Editing a nanobody against ferritin

The target is ferritin from Gammaproteobacteria: MLKTDMIDKLNEQMNLELYSSLLYQQMSAWCSYHSFEGAAAFLRRHAQEEMTHMQRLFDYLTDTGSLPRINAIASPFAEYASLDELFRQTYEHEQLINAKK

The starting nanobody, numbered sequentially rather than by an antibody scheme, is: QVQLQESGGGLVQPGGSLRLSCTASESIVLFDELGWYRQISGKERELVARIKANDGSTDYSDSVKGRFTITRDNTKNTVYLQMNSLKRGDTAVYYCNARRLSISSDYDIWGQGTQVTVSS

Backbone model:
């Protein structure tokens, strides 16, 4: 049985992974709309990878006797000035997520 | 920041056994891969064994196949390396590694290392 502060940390991380998945999915849509098909495919694969991370944490929480909680999720930003700006934002997002660990 | 702490190294005679442990400060379920690497004096760090989170599959260097076994215990946040039939050529500093795949760059955490010395 997990300690309360571990449960809270894993649940918070699960929600961050979920948001990351949605963000990359939204970015993939922007890339596809602007005919950046290689970037769109890359971002879609990483949206799926982040969903795998989220699911692993969800399953671990349930398997260890906790109720995972999905929190309110902000809409990912859908407009980008350029492909360069989009990828700069992915880098910044990953830096923030990794710094919290 | 996640930290990894190795233990279990030491001096052992050829043919002997050791079990290395690596305990993480956070849950090891956060990582896509967990592994052990070693650095033999005068050489580059090399893979010894790794285990993947997605299917539990393992990968071993040829020099240790059949002698070493990697396992994980999620409830203890610990990865193990069971080393059997040790040889003098296994003498090295052994490092624990936890890796998460990322869109921009992979996120790798390394332990400080534990010395294994195989000597008669």
């Amino acid at each position: 049985m997990l300690k309360t502060d571990m449960i809270d940390k894993l649940n918070e991380q699960m929600n961050l992974e979920l948001y990351s998945s949605l963000l990359y999915q939204q970015m993939s849509a922007w890339c596809s709309y602007h005919s950046f098909e290689g970037a769109a495919a890359f971002l879609r694969r990483h949206a799926q990878e982040e969903m795998t991370h989220m699911q692993r944490l969800f399953d671990y929480l349930t398997d260890t006797g906790s109720l995972p909680r999905i929190n309110a999720i902000a809409s990912p930003f859908a407009e980008y000035a350029s492909l360069d700006e989009l990828f700069r934002q992915t880098y910044e997002h990953e830096q923030l997520i990794n710094a919290k660990k | 920041q996640v930290q990894l702490q190795e233990s279990g190294g030491g001096l052992v005679q050829p043919g002997g056994s050791l079990r290395l442990s690596c305990t993480a400060s956070e849950s090891i379920v956060l990582f896509d891969e967990l592994g052990w690497y070693r650095q033999i004096s005068g050489k580059e760090r090399e893979l010894v064994a790794r285990i993947k989170a997605n299917d539990g599959s393992t990968d071993y260097s040829d020099s240790v196949k059949g002698r070493f076994t990697i396992t994980r215990d999620n409830t203890k946040n610990t990865v193990y390396l069971q080393m059997n039939s040790l040889k003098r050529g296994d003498t090295a500093v052994y490092y624990c590694n936890a890796r998460r795949l990322s869109i921009s760059s992979d996120y790798d955490i390394w332990g400080q290392g534990t010395q294994v010395t195989v000597s008669s």

Every structure and outcome here is a model's prediction, not an experimental measurement.

Problem. Does p.Leu30Phe, in CDR1, hurt the binder's predicted binding?

Solution. No, it is predicted to help. Leu30 packs against target Gln13 and Leu57. Phe30 keeps Gln13, trades Leu57 for target Lys101, and adds a backbone hydrogen bond to target Arg56, while binder Arg100 stops touching Lys101. The broad ring may suit the long side chains of glutamine and lysine. This variant becomes the parent sequence for the next step.

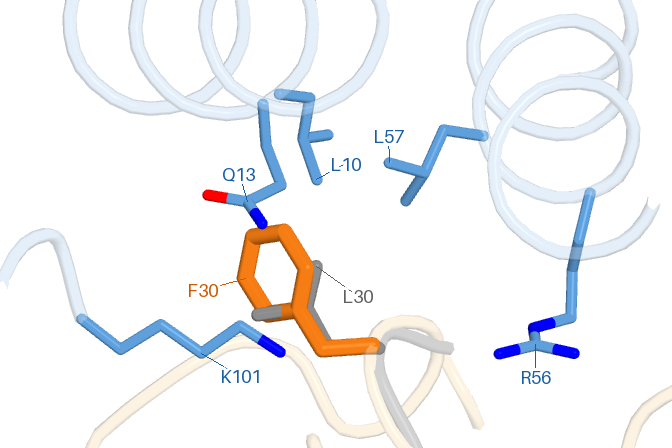
Close-up of p.Leu30Phe, with the old side chain gray, the new one orange, and target residues including Gln13, Arg56 and Lys101 blue. Here and below, any dashes link polar atoms that lie close in one sampled model; the description keeps to bonds found in a majority of the models.

Problem. Is predicted binding preserved in the CDR1 variant p.Val29Phe?

Solution. No, it is reduced in the model. Phenylalanine keeps valine's backbone hydrogen bond to target Arg56 and its packing with target Leu57 and Tyr60, and also leans on Arg56. Another backbone bond to Arg56 passes from binder Phe30 to Phe31, suggesting that the extra bulk shifts the loop. Val29 stays.

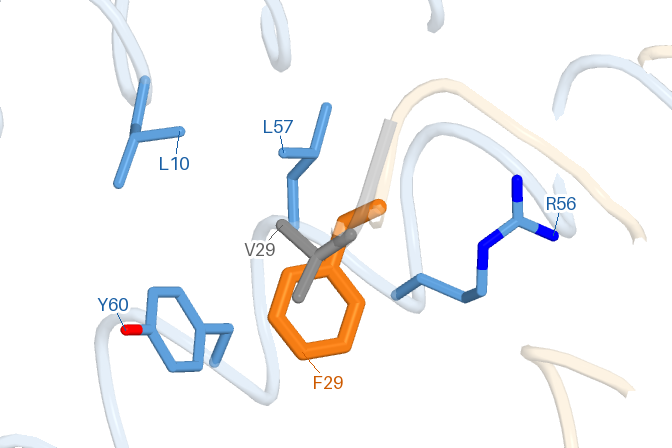
The p.Val29Phe edit beside target Arg56, Leu57 and Tyr60.

Problem. Determine whether predicted binding rises after p.Phe31Gln, also in CDR1.

Solution. No, it falls sharply, and the model cannot place the binder reliably. Phe31 only grazes target Arg56, so its contacts do not explain the loss. The ring might support the loop's own shape, and it is retained.

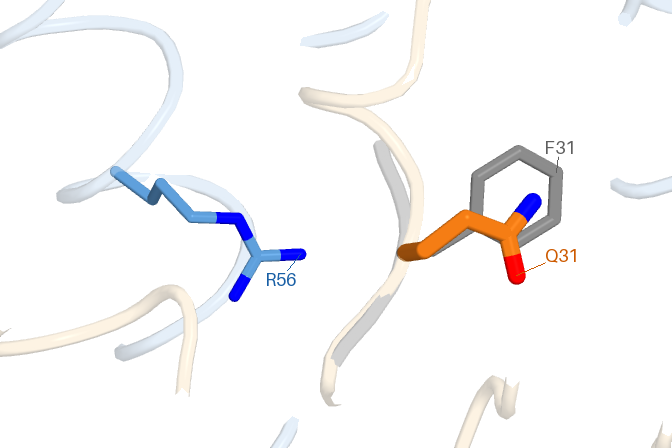
The p.Phe31Gln edit near target Arg56.

Problem. If we introduce p.Ser104Ala in CDR3, should we expect the binder to improve?

Solution. No, expect no meaningful change. Serine rests against target Tyr91, and alanine against target Glu94 instead. Binder Phe31 gains a backbone bond to target Arg56, and binder Leu101 meets target Glu49. The serine hydroxyl seems dispensable, but with no gain the parent sequence stands.

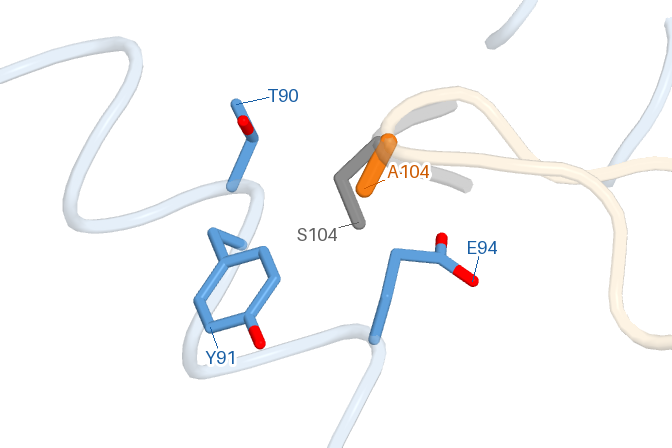
The p.Ser104Ala edit with target Thr90, Tyr91 and Glu94.

Problem. Would p.Phe30Asp in CDR1 disrupt predicted binding?

Solution. Yes, the model shows severe disruption and finds no convincing arrangement of the complex. A short, charged aspartate probably cannot replace the ring's packing against target Gln13 and Lys101, even with positive residues nearby. Phe30 stays.

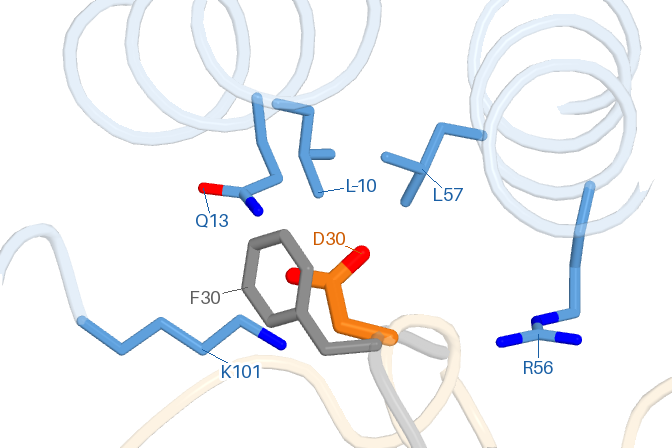
The p.Phe30Asp variant laid onto the parent sequence's pose, near target Gln13, Arg56 and Lys101.

Problem. What does p.Ser104Thr in CDR3 do to the computed strength of the complex?

Solution. Nothing notable. Threonine keeps serine's contact with target Tyr91 and adds target Glu94, while binder Leu101 again meets target Glu49. This position appears indifferent among the small side chains tried, and Ser104 remains.

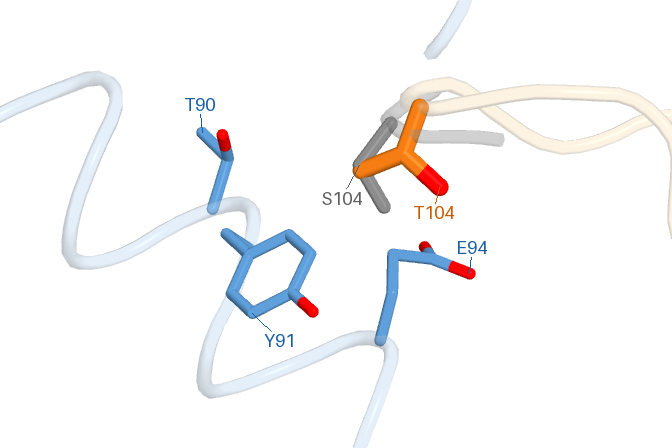
The p.Ser104Thr edit with target Thr90, Tyr91 and Glu94.

Problem. Does p.Ile103Tyr, in CDR3, hurt predicted binding?

Solution. Yes, badly. Ile103 nestles among target Tyr24, Phe42, His46, Thr90 and Glu94. Tyrosine keeps Phe42 and His46 and reaches target Phe87, but loses the rest. Binder Asp32 moves away from the like-charged target Glu49, without rescuing the result. A long, flat ring apparently fits this pocket less well than branched isoleucine, which stays.

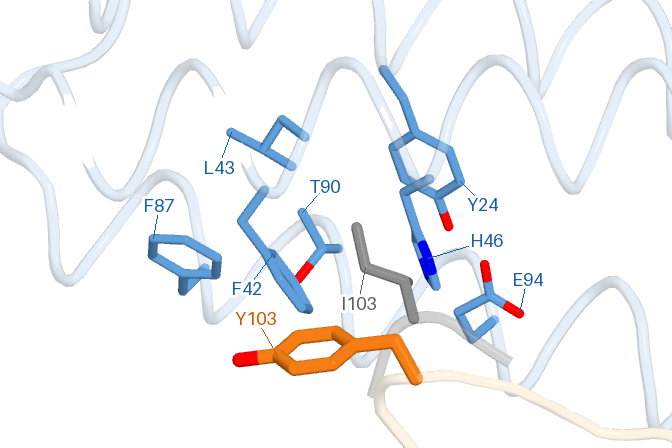
The p.Ile103Tyr edit among target Tyr24, Phe42, His46, Phe87, Thr90 and Glu94.

Problem. Does the CDR3 variant p.Ser102Tyr preserve predicted binding?

Solution. No, it is greatly reduced in the model. Serine hydrogen-bonds to target Glu94. Tyrosine instead packs against Glu94 and target Asn98, bonding to the latter. Binder Ile103 and Ser104 gain backbone bonds to Glu94, and Ile103 swaps its Glu94 packing for target Phe87. The new bonds may not compensate for losing serine's and reseating the loop. Ser102 is kept.

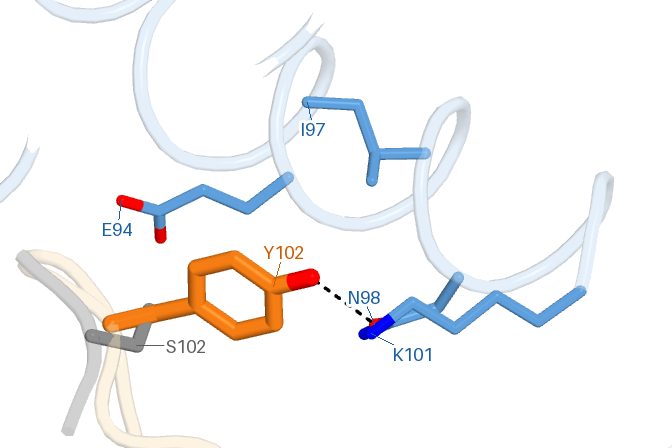
The p.Ser102Tyr edit beside target Glu94 and Asn98.

Problem. Determine whether computed binding rises after p.Glu26Arg in CDR1.

Solution. No, it stays flat. In the parent sequence, Glu26 merely brushes target Lys9. Arginine hydrogen-bonds to target Gln13 and the backbone of target Lys100, and packs against target Lys100 and Lys101. The Phe31 and Leu101 contacts seen with p.Ser104Ala also return. Perhaps the cost of pinning a flexible, positive side chain beside lysines cancels the gains. Glu26 remains.

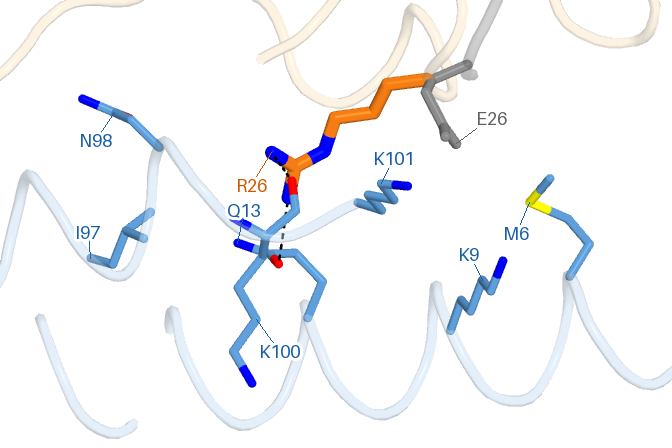
The p.Glu26Arg edit near target Lys9, Gln13, Lys100 and Lys101.

Problem. If we make p.Ser102Pro in CDR3, should we expect an improvement?

Solution. No, expect a steep decline, with no dependable placement of the binder. Like tyrosine, proline cannot reproduce serine's short hydroxyl link to target Glu94, and it also constrains the backbone. Either effect could contribute. The edit is dropped.

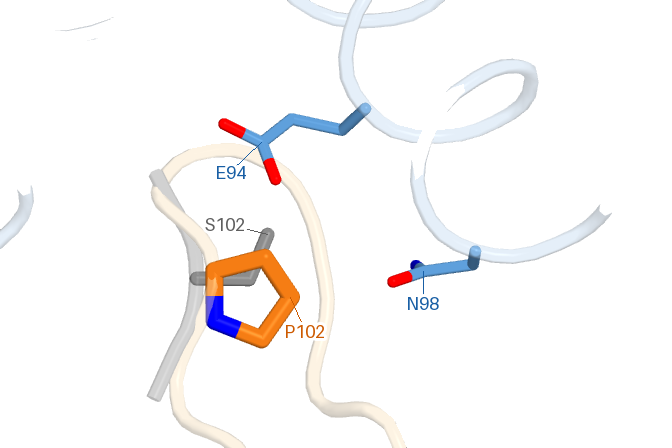
The p.Ser102Pro edit near target Glu94 and Asn98.

Problem. Would p.Leu101Ile in CDR3 disrupt predicted binding?

Solution. No, it is predicted to enhance binding. Leucine only skims target Glu49, Glu50 and His53, whereas isoleucine settles against Glu49, and binder Phe31 gains its backbone bond to target Arg56. Similar contacts appear in steps that bring no gain, so they are an incomplete explanation. Branching closer to the backbone may steady the loop. The parent sequence now carries both Phe30 and Ile101.

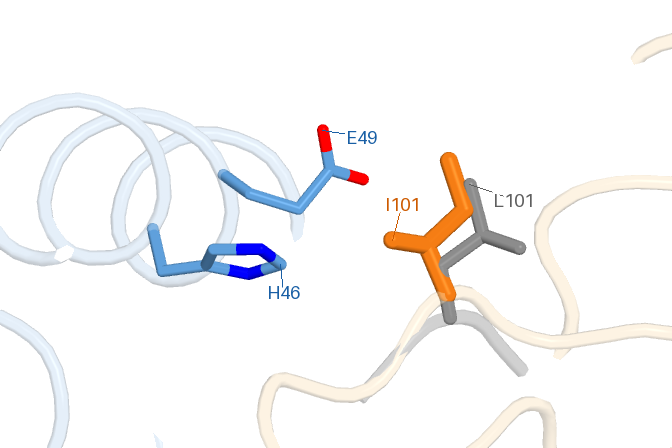
The p.Leu101Ile edit beside target His46 and Glu49.

Problem. What does p.Phe30Gln in CDR1 do to the modelled strength of the complex?

Solution. It weakens it greatly. Glutamine retains the contact with target Gln13 and the backbone bond to target Arg56, but loses target Lys101. Binder Arg100 is no longer close to the like-charged Arg56, which fails to compensate. Taken with leucine and aspartate, this suggests that position 30 benefits from a large nonpolar surface. Phe30 stays.

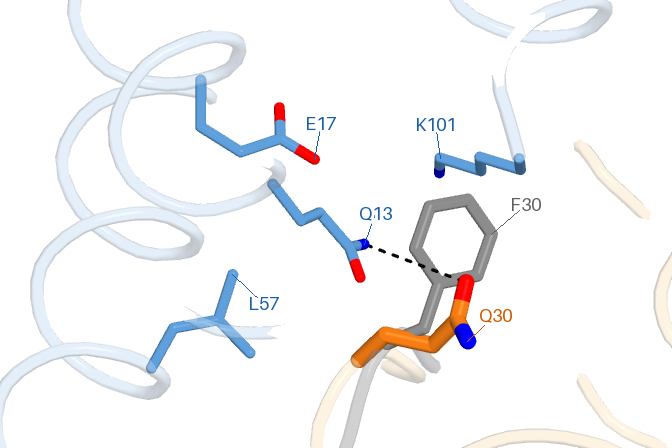
The p.Phe30Gln edit with target Gln13, Leu57 and Lys101.

Problem. Does p.Ile103Ser, in CDR3, hurt computed binding?

Solution. Yes, severely. Of isoleucine's packing partners on the target, which now include Leu43, serine keeps only Phe42. It forms hydrogen bonds to target Glu49, and binder Ser104 bonds to target His46, but binder Ile101 leaves Glu49 and binder Phe31 loses its bond to target Arg56. Polar links seem a poor exchange for filling a largely hydrophobic pocket. Ile103 is retained.

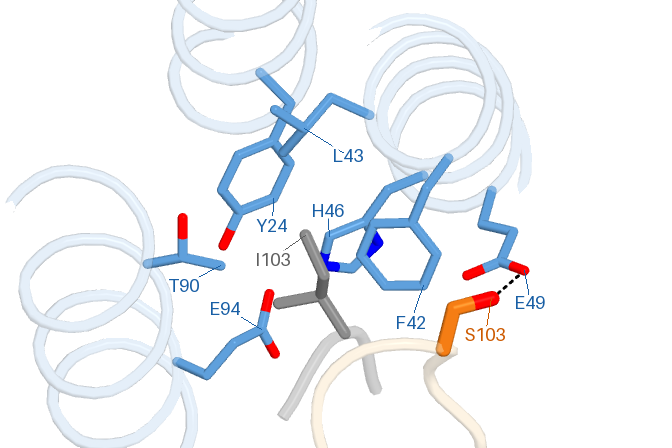
The p.Ile103Ser edit among target Tyr24, Phe42, Leu43, His46 and Glu49.

Problem. Is modelled binding preserved with p.Val29Tyr in CDR1?

Solution. No, it is much reduced. Tyrosine keeps the backbone bond to target Arg56 and the contact with target Tyr60, and packs on Arg56, but loses target Leu57. Both aromatic replacements fare worse than valine, which suggests limited room here. Val29 stays.

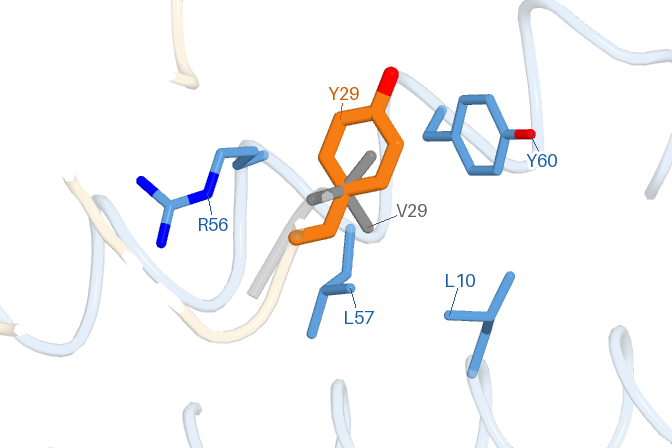
The p.Val29Tyr edit beside target Arg56, Leu57 and Tyr60.

Problem. Determine whether predicted binding rises after p.Asp32Tyr in CDR1.

Solution. No, it falls steeply, and the model settles on no trustworthy complex. Asp32 forms a salt bridge with target Arg56 and a hydrogen bond with target His53. These probably outweigh its awkward closeness to target Glu49, and a bulky, neutral tyrosine cannot supply the salt bridge. Asp32 is kept.

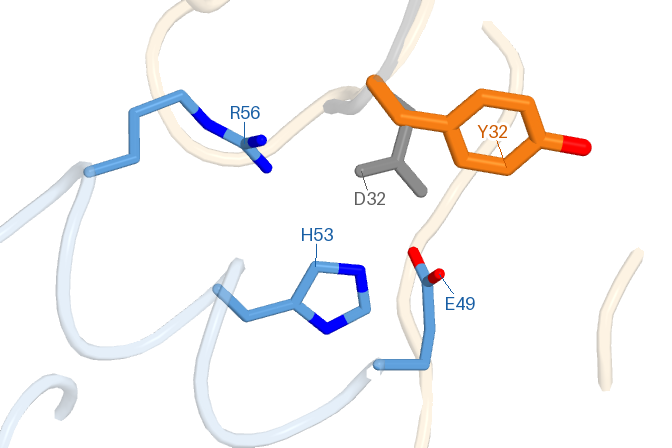
The p.Asp32Tyr variant laid onto the parent sequence's pose, near target Glu49, His53 and Arg56.

Problem. If we introduce p.Ile101Asp in CDR3, should we expect the binder to improve?

Solution. No, expect a decline. Aspartate still touches target Glu49, as isoleucine does, but now sets one negative charge against another. Repulsion is the likely cost, and Ile101 stays.

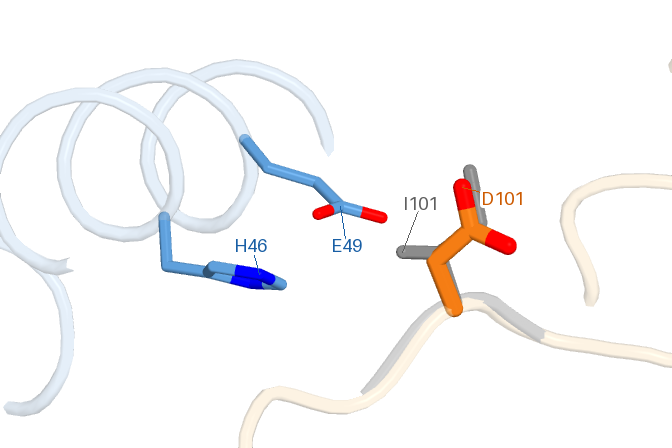
The p.Ile101Asp edit beside target His46 and Glu49.

The best design is therefore p.Leu30Phe + p.Leu101Ile. It is predicted to bind far better than the starting nanobody, with moderate confidence in the modelled interface.

Its sequence is: QVQLQESGGGLVQPGGSLRLSCTASESIVFFDELGWYRQISGKERELVARIKANDGSTDYSDSVKGRFTITRDNTKNTVYLQMNSLKRGDTAVYYCNARRISISSDYDIWGQGTQVTVSS

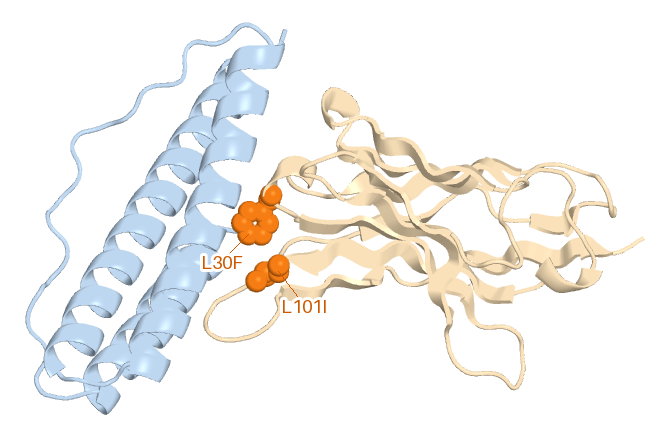
The whole final complex, with the target pale blue, the binder pale orange, and the side chains that differ from the start as orange spheres.

What does this target want from a binder? In CDR1, the predictions favor a compact valine at 29 against target Leu57 and Tyr60, phenylalanine at 30 against target Gln13 and Lys101, phenylalanine retained at 31, and aspartate at 32 to pair with target Arg56 and His53.

In CDR3, they favor isoleucine at 101 beside target Glu49, serine at 102 bonding to target Glu94, and isoleucine at 103 filling the pocket around target Tyr24, Phe42 and Leu43. Binder Arg100 forms salt bridges with target Glu17 and Glu50, although no step tests it. Binder positions 26 and 104 tolerate the replacements tried.

The predictions argue against aromatic rings at binder positions 29, 32, 102 and 103, polar replacements at 30, 31 and 103, proline at 102, and negative charge at 101. On this surface, they tend to favor side chains of fitting size and chemistry over those that simply add contacts.